The site on this PDZ domain-containing protein from Acidobacteriota poses a mixed chemical problem. A binder must satisfy exposed backbone groups, cover nonpolar side chains on the neighbouring helices and strands, and accommodate both acidic and basic residues in the loops. The binder here is an antibody Fv. All structures and binding effects described are computed, not measured.

Target sequence: MPSYADSSDGLKLDGVREGSPAEKAGLKAGDKVVKLAGRDVRNVYDYTQALSEMKAGQEYEVEVLRDGQRLTFKITPAVRK

Starting design: VH: QVQLVQSGAEVKKPGSSVKVSCKASGGPISDLRISWVRQAPGQGLEWMGWIFAILRSDNYAQKFQGRVIITADESSNTAYMELNSLKSEDTAVYYCAKSMLVLDDGPRGLSFIALSIWGQGTMVTVSS VL: DIVLTQTPLSLPVSLGDQASISCRSSQSVLDSEGINYLHWYLQKPGQSPKLLIYKASNRASGVPDRFSGSGSGTDFTLKISRVEAEDLGVYFCSQSLGDPSITFGAGTKLELK

Structure prediction before any mutation:
Amino acid sequence: MPSYADSSDGLKLDGVREGSPAEKAGLKAGDKVVKLAGRDVRNVYDYTQALSEMKAGQEYEVEVLRDGQRLTFKITPAVRK
Amino acid sequence: QVQLVQSGAEVKKPGSSVKVSCKASGGPISDLRISWVRQAPGQGLEWMGWIFAILRSDNYAQKFQGRVIITADESSNTAYMELNSLKSEDTAVYYCAKSMLVLDDGPRGLSFIALSIWGQGTMVTVSS
Amino acid sequence: DIVLTQTPLSLPVSLGDQASISCRSSQSVLDSEGINYLHWYLQKPGQSPKLLIYKASNRASGVPDRFSGSGSGTDFTLKISRVEAEDLGVYFCSQSLGDPSITFGAGTKLELK
């Protein structure tokens, strides 16, 4: 199985919705998500797996790489409709 | 950052097929949701389909279902669009483009929306 | 199918003018979370389209603040507060909510008088 270089070690965000819990928590476009809700995130597949187990209204940690620094934020997904 | 570079122009006869390539750099092709969009001379844009290889997911416009095959090759980091049974009306510039990945507060938390990065386009001319 | 109708199809301007382009959708592009999946692109002569505005009103990276998008549901507007030479080209609206997955308006050509 081929190993991806830089992109296989995180999920790079092209944007963060204005007014979202993620934006309010401090996440920005260009962040590379490396951990979500205690699970390592190497790609979009890992991200969707972690997301499938999260509940709206509950607080979770998200860890990103931004400009070579590892930053940790707390995100509360919006209540599901 | 991510860049998409497409194969060169092609001239084809009616009834034949064309396969246009779209090579990604700056990230693995499998992590990108790649759409194919065409533009006939002097006309607007027409979406053909997308592929999202890491989730083994694709979607095709009904007009092209059965005639277009969109694939991705991870080893060459290249997406392909093959259009079969060409007609003169298929003469167009064909673009590949990646969807913008936005963190959202909807049920999924991620959304794939606008086409944020486009290839340079590949002219395909179908003439007898 | 969701059909996007742009008006006008051609918009002659002088540099420094305000410009306004309309996009009407045959079906709402507002999702159940209150998000409008309506986007704007600029295609300059001889170039690929370039994303300007996503989700009705969000400027893409590097897009000047003289560009603004507004509207909801079925009616959307792109405004340019002061047209510059680099803004000339064809503007397309696009939706990414419905069926087909992505559709485009016919385009509005912004050109000098």

Heavy- and light-chain residues carry the prefixes H: and L:, target residues carry none, and numbering is sequential along each chain. Initially, CDR-H3 residues H:Leu101 and H:Leu103 hydrogen-bond with the backbone of Asp14, Gly15 and Arg17. H:Lys98 pairs with Asp14, H:Asp104 and H:Asp105 pair with Arg17, and CDR-H2 covers Asn43 to Tyr45. Each mutant is made from the running best and compared with it.

The first mutant combines H:Gly27Val, H:Asp31Val, H:Asp105Arg and H:Arg108Pro and is predicted to diminish binding. Position 105 loses its salt bridge to Arg17 and its packing on Pro21, while H:Pro108 gains contacts with Tyr47, Leu51 and Met54. Neither valine engages the target appreciably. The charge reversal beside Arg17 may outweigh the gains, and the starting design is kept.

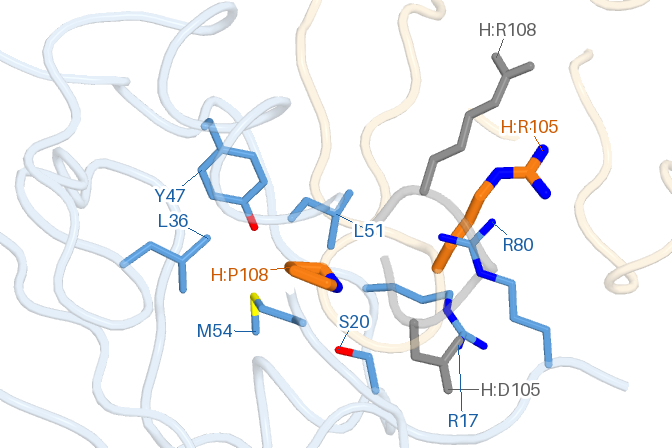
H:Asp105Arg and H:Arg108Pro near Arg17, Tyr47, Leu51 and Met54, with old side chains gray, new ones orange and target residues blue. Throughout, dashed lines are the polar contacts of just the one model drawn; the description keeps to bonds found in a majority of the models.

H:Val102Phe is expected to enhance affinity and becomes the running best. Valine covers Gly15 and Val16, and phenylalanine extends the coverage to Asp14. A larger nonpolar side chain plausibly suits this stretch, where glycine leaves the backbone accessible.

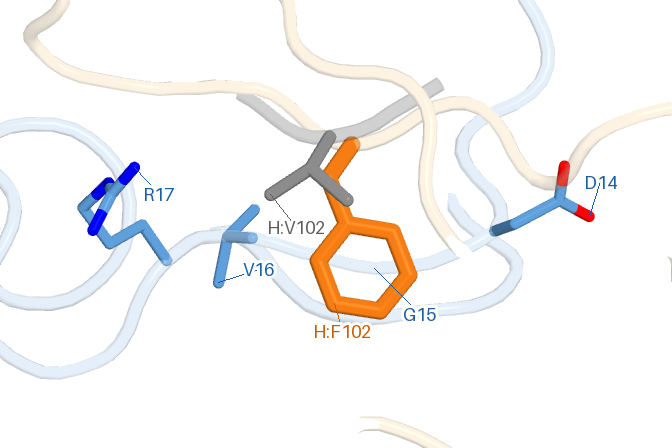
H:Val102Phe beside Asp14, Gly15, Val16 and Arg17.

L:Asp31Pro is predicted to diminish binding and is set aside. In the running best, this CDR-L1 aspartate forms a salt bridge with Arg17, whereas proline makes no lasting contact. A bridge from H:Asp105 to the same arginine apparently fails to compensate.

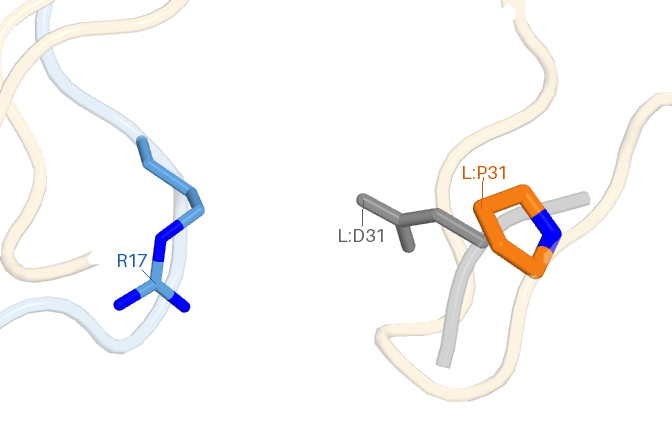
L:Asp31Pro near Arg17.

With H:Leu110Ser, affinity is expected to fall sharply, so leucine stays. Leucine rests against Tyr47, and the serine mutant has no reliably modelled binding mode. A small hydroxyl side chain probably cannot replace the nonpolar cover on the aromatic ring.

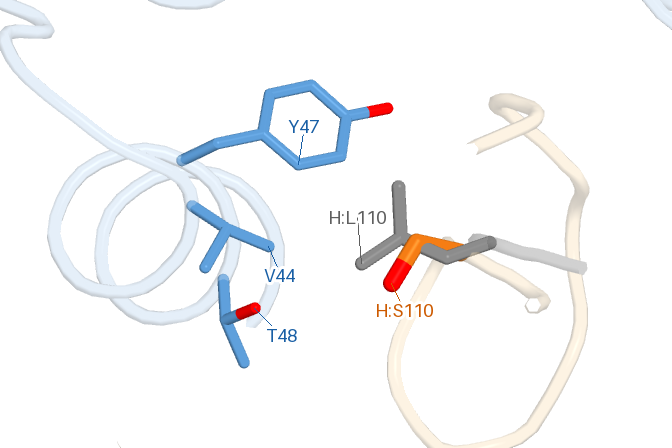
H:Leu110Ser near Val44, Tyr47 and Thr48.

Together, H:Leu101Ile, H:Leu110Asn and L:Glu33Ser are predicted to diminish binding greatly and are not retained. The original residues contact Leu11 and Asp14, Tyr47, and Arg17, respectively, but the mutant cannot be placed with confidence. Another polar residue at position 110 could suffice to explain this, leaving the other substitutions unresolved.

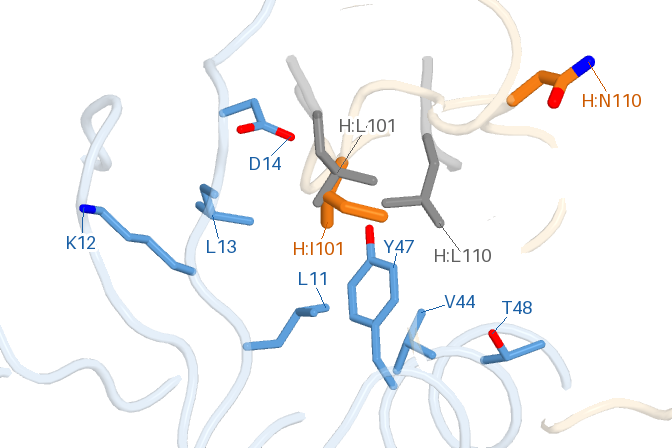
H:Leu101Ile and H:Leu110Asn near Leu11, Asp14, Val44 and Tyr47.

H:Pro107His is expected to leave affinity essentially unchanged, and proline is kept. Both residues only graze Arg80, consistent with a peripheral position. A new hydrogen bond from the H:Gly109 backbone to Tyr47 brings no evident benefit.

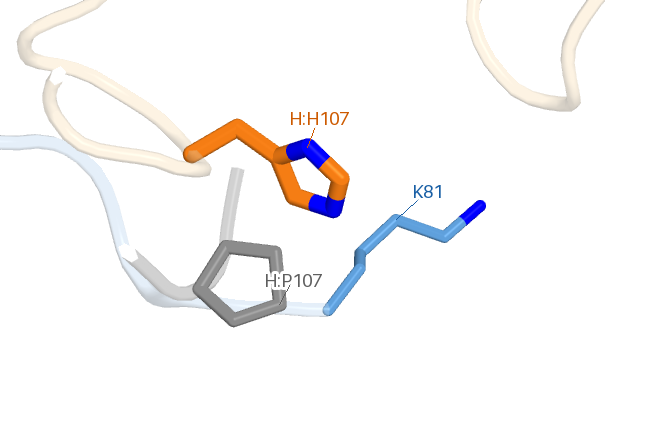
H:Pro107His near Lys81, with the old binder laid onto the new pose.

For H:Leu101Tyr, H:Phe102Arg and H:Leu103Ile, the prediction is greatly diminished binding, and none is adopted. The original segment bonds to the target backbone and packs against Leu11, Leu13, Val16, Ala22 and Tyr47. No dependable pose emerges for the mutant. Added bulk, a positive charge near Arg17 or altered branching could each disturb the fit.

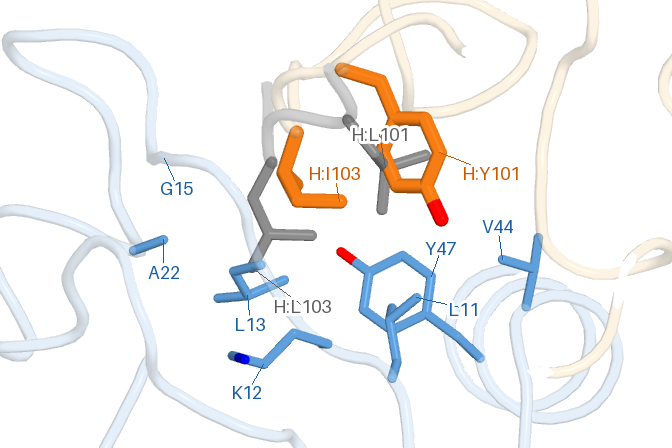
H:Leu103Ile and H:Leu101Tyr near Leu11, Leu13, Ala22 and Tyr47, with the mutant laid onto the earlier design's pose.

The combination of H:Asp31Asn, H:Leu101His, H:Phe102Ile and H:Gly106Gln is expected to reduce affinity severely and is dropped. Its pose is uncertain, so the new contacts are unknown. Previously, H:Asp31 hydrogen-bonds to Ser8 and H:Gly106 has no stable partner. Histidine may be too polar to replace leucine against Leu11, although that substitution is not isolated.

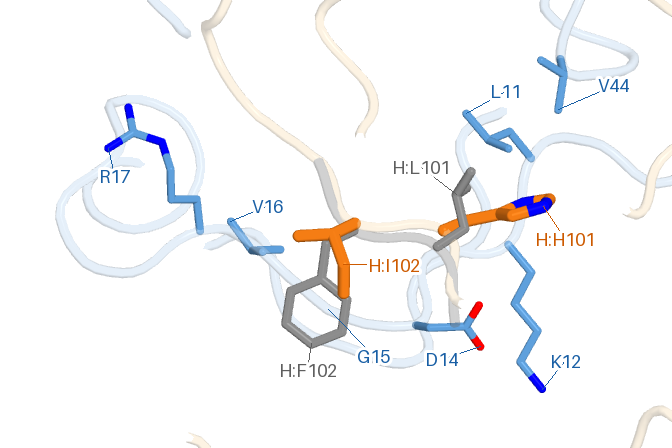
H:Leu101His and H:Phe102Ile near Leu11, Asp14, Gly15 and Val16.

H:Ser30Pro, H:Ala53Val, H:Phe102Leu and H:Leu103Ile jointly are predicted to diminish binding, leaving the running best in place. H:Pro30 and H:Val53 newly pack against Tyr4, but H:Leu102 retains only Gly15. H:Ile103 preserves the backbone hydrogen bonds while losing Val16 and Ala22. Thinner packing at the centre seems to outweigh the added peripheral contact.

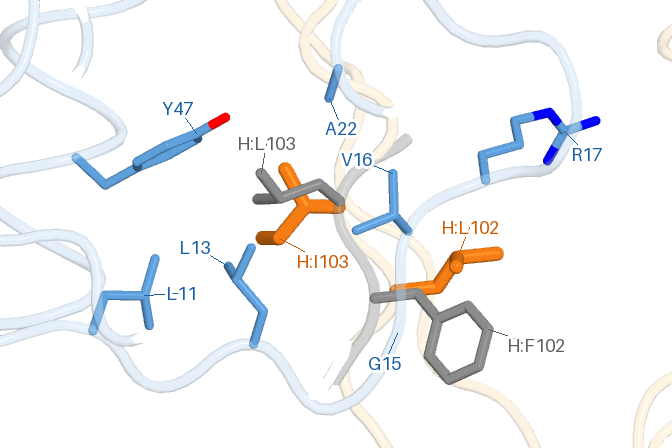
H:Leu103Ile and H:Phe102Leu near Leu13, Gly15, Val16 and Ala22.

Introducing H:Ser30Gly, H:Phe52Leu and H:Ile54Thr is predicted to boost binding, and all three are carried forward. H:Gly30 and H:Leu52 only brush Val44, against which the phenylalanine had packed, and H:Thr54 keeps the contacts with Asn43 to Tyr45. Meanwhile, H:Asp31 gains packing on Asn43 and Val44 and a hydrogen bond to the Val44 backbone. The smaller residues may collectively let it approach more closely.

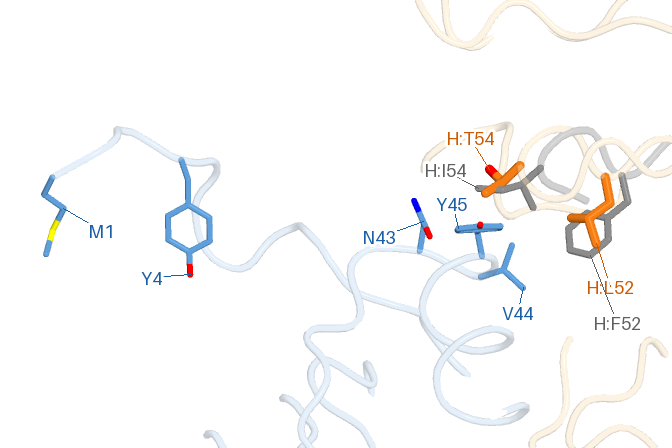
H:Ile54Thr and H:Phe52Leu near Asn43, Val44 and Tyr45.

A large reduction in affinity is expected from H:Asp31Pro, H:Gly109Arg, L:Gly34Thr and L:Ile35Val, which are discarded. H:Pro31 loses the aspartate's packing and its hydrogen bond to Val44, L:Val35 no longer holds Arg17, and the other new residues make only glancing contact. The Fv shifts, separating H:Leu103 from Tyr47. Losing anchors on both chains may explain the movement.

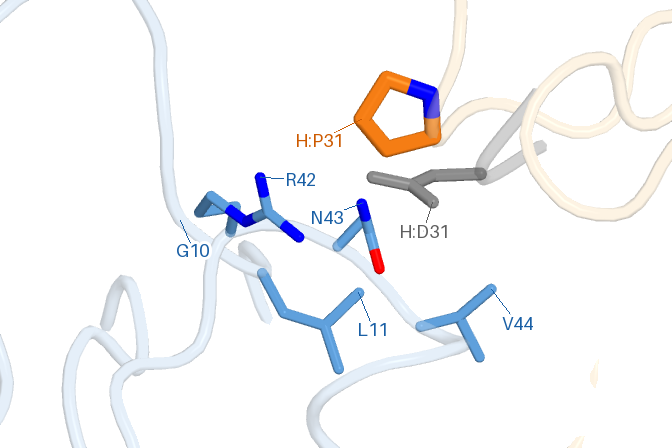
H:Asp31Pro near Leu11, Asn43 and Val44.

H:Leu110Arg is predicted to diminish binding markedly and is not kept. Arginine abandons the leucine's contact with Tyr47 and finds no stable alternative, and the pose changes. Since both a small polar residue and a long charged one fare poorly, this position appears to need nonpolar character.

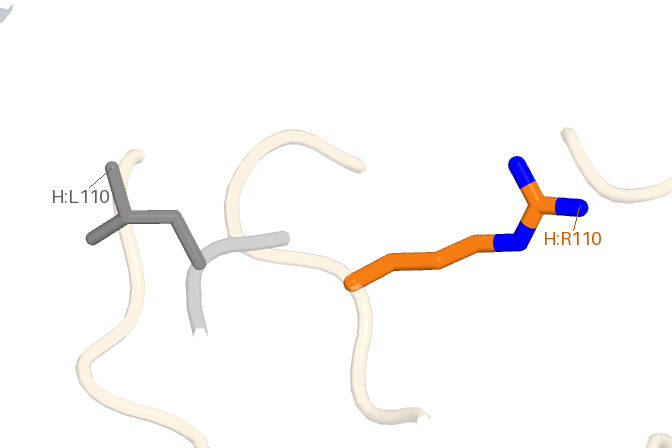
H:Leu110Arg, with the old binder laid onto the new pose and no target residue close enough to be drawn.

The mutant bearing H:Gly106Pro, H:Arg108Leu, H:Phe112Trp and L:Ile35Asp is expected to enhance affinity and becomes the running best. H:Pro106 packs against Ala78 and Arg80, where glycine had no steady contact. H:Leu108 replaces a barely engaged arginine, covers Met54, Ile75 and Pro77, and hydrogen-bonds to Tyr47 through its backbone. L:Asp35 turns packing on Arg17 into a salt bridge, while H:Trp112 only skims Val44. Nonpolar coverage and charge pairing are both plausible contributors.

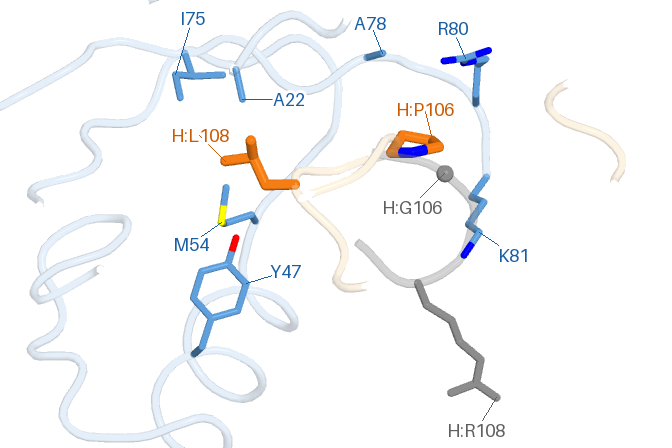
H:Arg108Leu and H:Gly106Pro near Tyr47, Met54, Ile75, Ala78 and Arg80, with the old binder laid onto the new pose.

H:Phe102Thr, H:Pro106Ile, H:Leu108Arg and L:Glu33Asp are together expected to reduce affinity greatly, so the running best stands. H:Thr102 contacts only Gly15. H:Ile106 takes over the nonpolar patch, while H:Arg108 lies beside the like-charged Arg80, and the shorter L:Asp33 loses the glutamate's salt bridge to that residue. Poorer electrostatics and reduced packing at position 102 may both contribute.

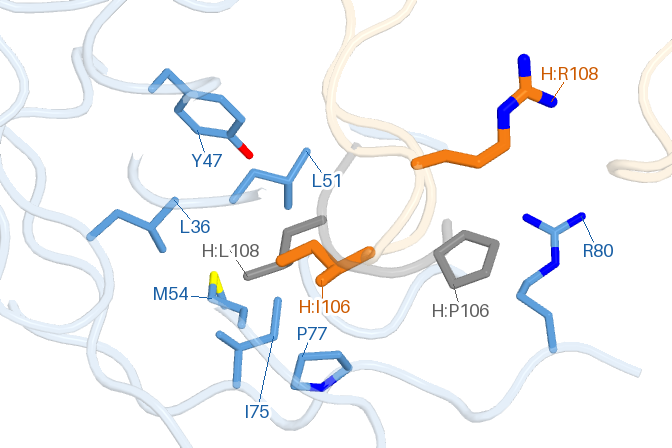
H:Pro106Ile and H:Leu108Arg near Leu51, Met54, Ile75, Pro77 and Arg80.

Binding is predicted to diminish with H:Leu55Tyr, H:Pro107Val and L:Asp35Arg, and these are left out. H:Tyr55 hydrogen-bonds to Thr48 but gives up Val44 and Tyr45, while H:Val107 gains packing on Arg80. L:Arg35 brings a positive charge up to Arg17, which loses its salt bridges to both that position and H:Asp104. Repulsion is a likely factor.

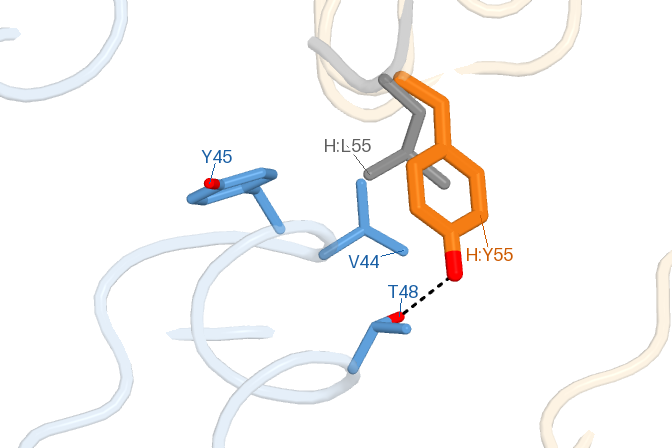
H:Leu55Tyr near Val44, Tyr45 and Thr48.

H:Phe102Ile alone is expected to have little effect on affinity, and phenylalanine remains. Isoleucine keeps Gly15 and Val16 but loses Asp14. Neither an aromatic ring nor that extra contact therefore seems essential in this background.

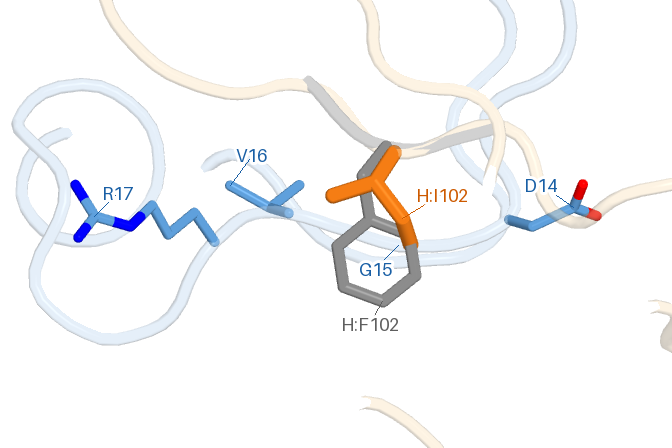
H:Phe102Ile beside Asp14, Gly15, Val16 and Arg17.

H:Asp31Glu, H:Leu103Arg and H:Pro106Ile are predicted to diminish binding substantially and are not adopted. H:Glu31 keeps the Val44 hydrogen bond but loses Leu11, and H:Ile106 loses Ala78. H:Arg103 retains the backbone pairing and hydrogen-bonds to Tyr47, which loses its bond to H:Leu108. The arginine also leaves Ala22 and brings a charge into the nonpolar pocket by Leu13 and Val16, a probable but unisolated cost.

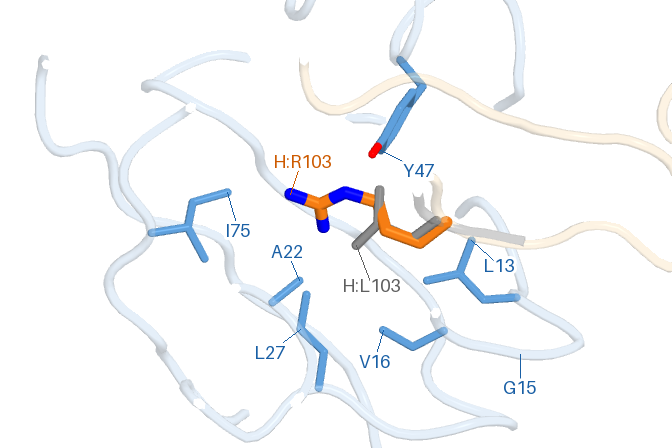
H:Leu103Arg near Leu13, Val16, Ala22 and Tyr47.

The best design overall carries H:Ser30Gly, H:Phe52Leu, H:Ile54Thr, H:Val102Phe, H:Gly106Pro, H:Arg108Leu, H:Phe112Trp and L:Ile35Asp. Its interface is confidently modelled, and it is predicted to bind far better than the starting design.

Final design: VH: QVQLVQSGAEVKKPGSSVKVSCKASGGPIGDLRISWVRQAPGQGLEWMGWILATLRSDNYAQKFQGRVIITADESSNTAYMELNSLKSEDTAVYYCAKSMLFLDDPPLGLSWIALSIWGQGTMVTVSS VL: DIVLTQTPLSLPVSLGDQASISCRSSQSVLDSEGDNYLHWYLQKPGQSPKLLIYKASNRASGVPDRFSGSGSGTDFTLKISRVEAEDLGVYFCSQSLGDPSITFGAGTKLELK

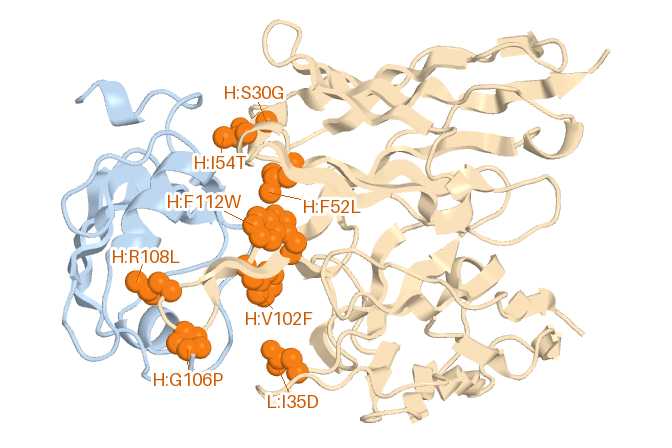
The final complex, with the target pale blue, the binder pale orange and side chains that differ from the start as orange spheres.

The predictions favor a CDR-H3 that pairs with the backbone from Asp14 to Arg17 and presents nonpolar side chains: H:Leu101 against Leu11, phenylalanine or isoleucine at H:102 over Gly15 and Val16, and H:Leu103 among Leu13, Val16 and Ala22. H:Leu110 against Tyr47 is the most clearly supported requirement. With evidence only from combined substitutions, they also favor H:Pro106 and H:Leu108 on the surface formed by Met54 and Ile75 to Arg80, and small neighbours that may let H:Asp31 reach the Val44 backbone while H:Thr54 and H:Leu55 cover that helix.

Around this core, the favored charges complement the target's: H:Lys98 for Asp14, acidic residues at H:104, H:105, L:31 and L:35 around Arg17, and L:Glu33 for Arg80. The predictions argue against polar or charged residues at H:110, proline at position 31 of either chain and, less directly, replacing the leucines at H:101 and H:103 or placing positive charge beside Arg17 or Arg80.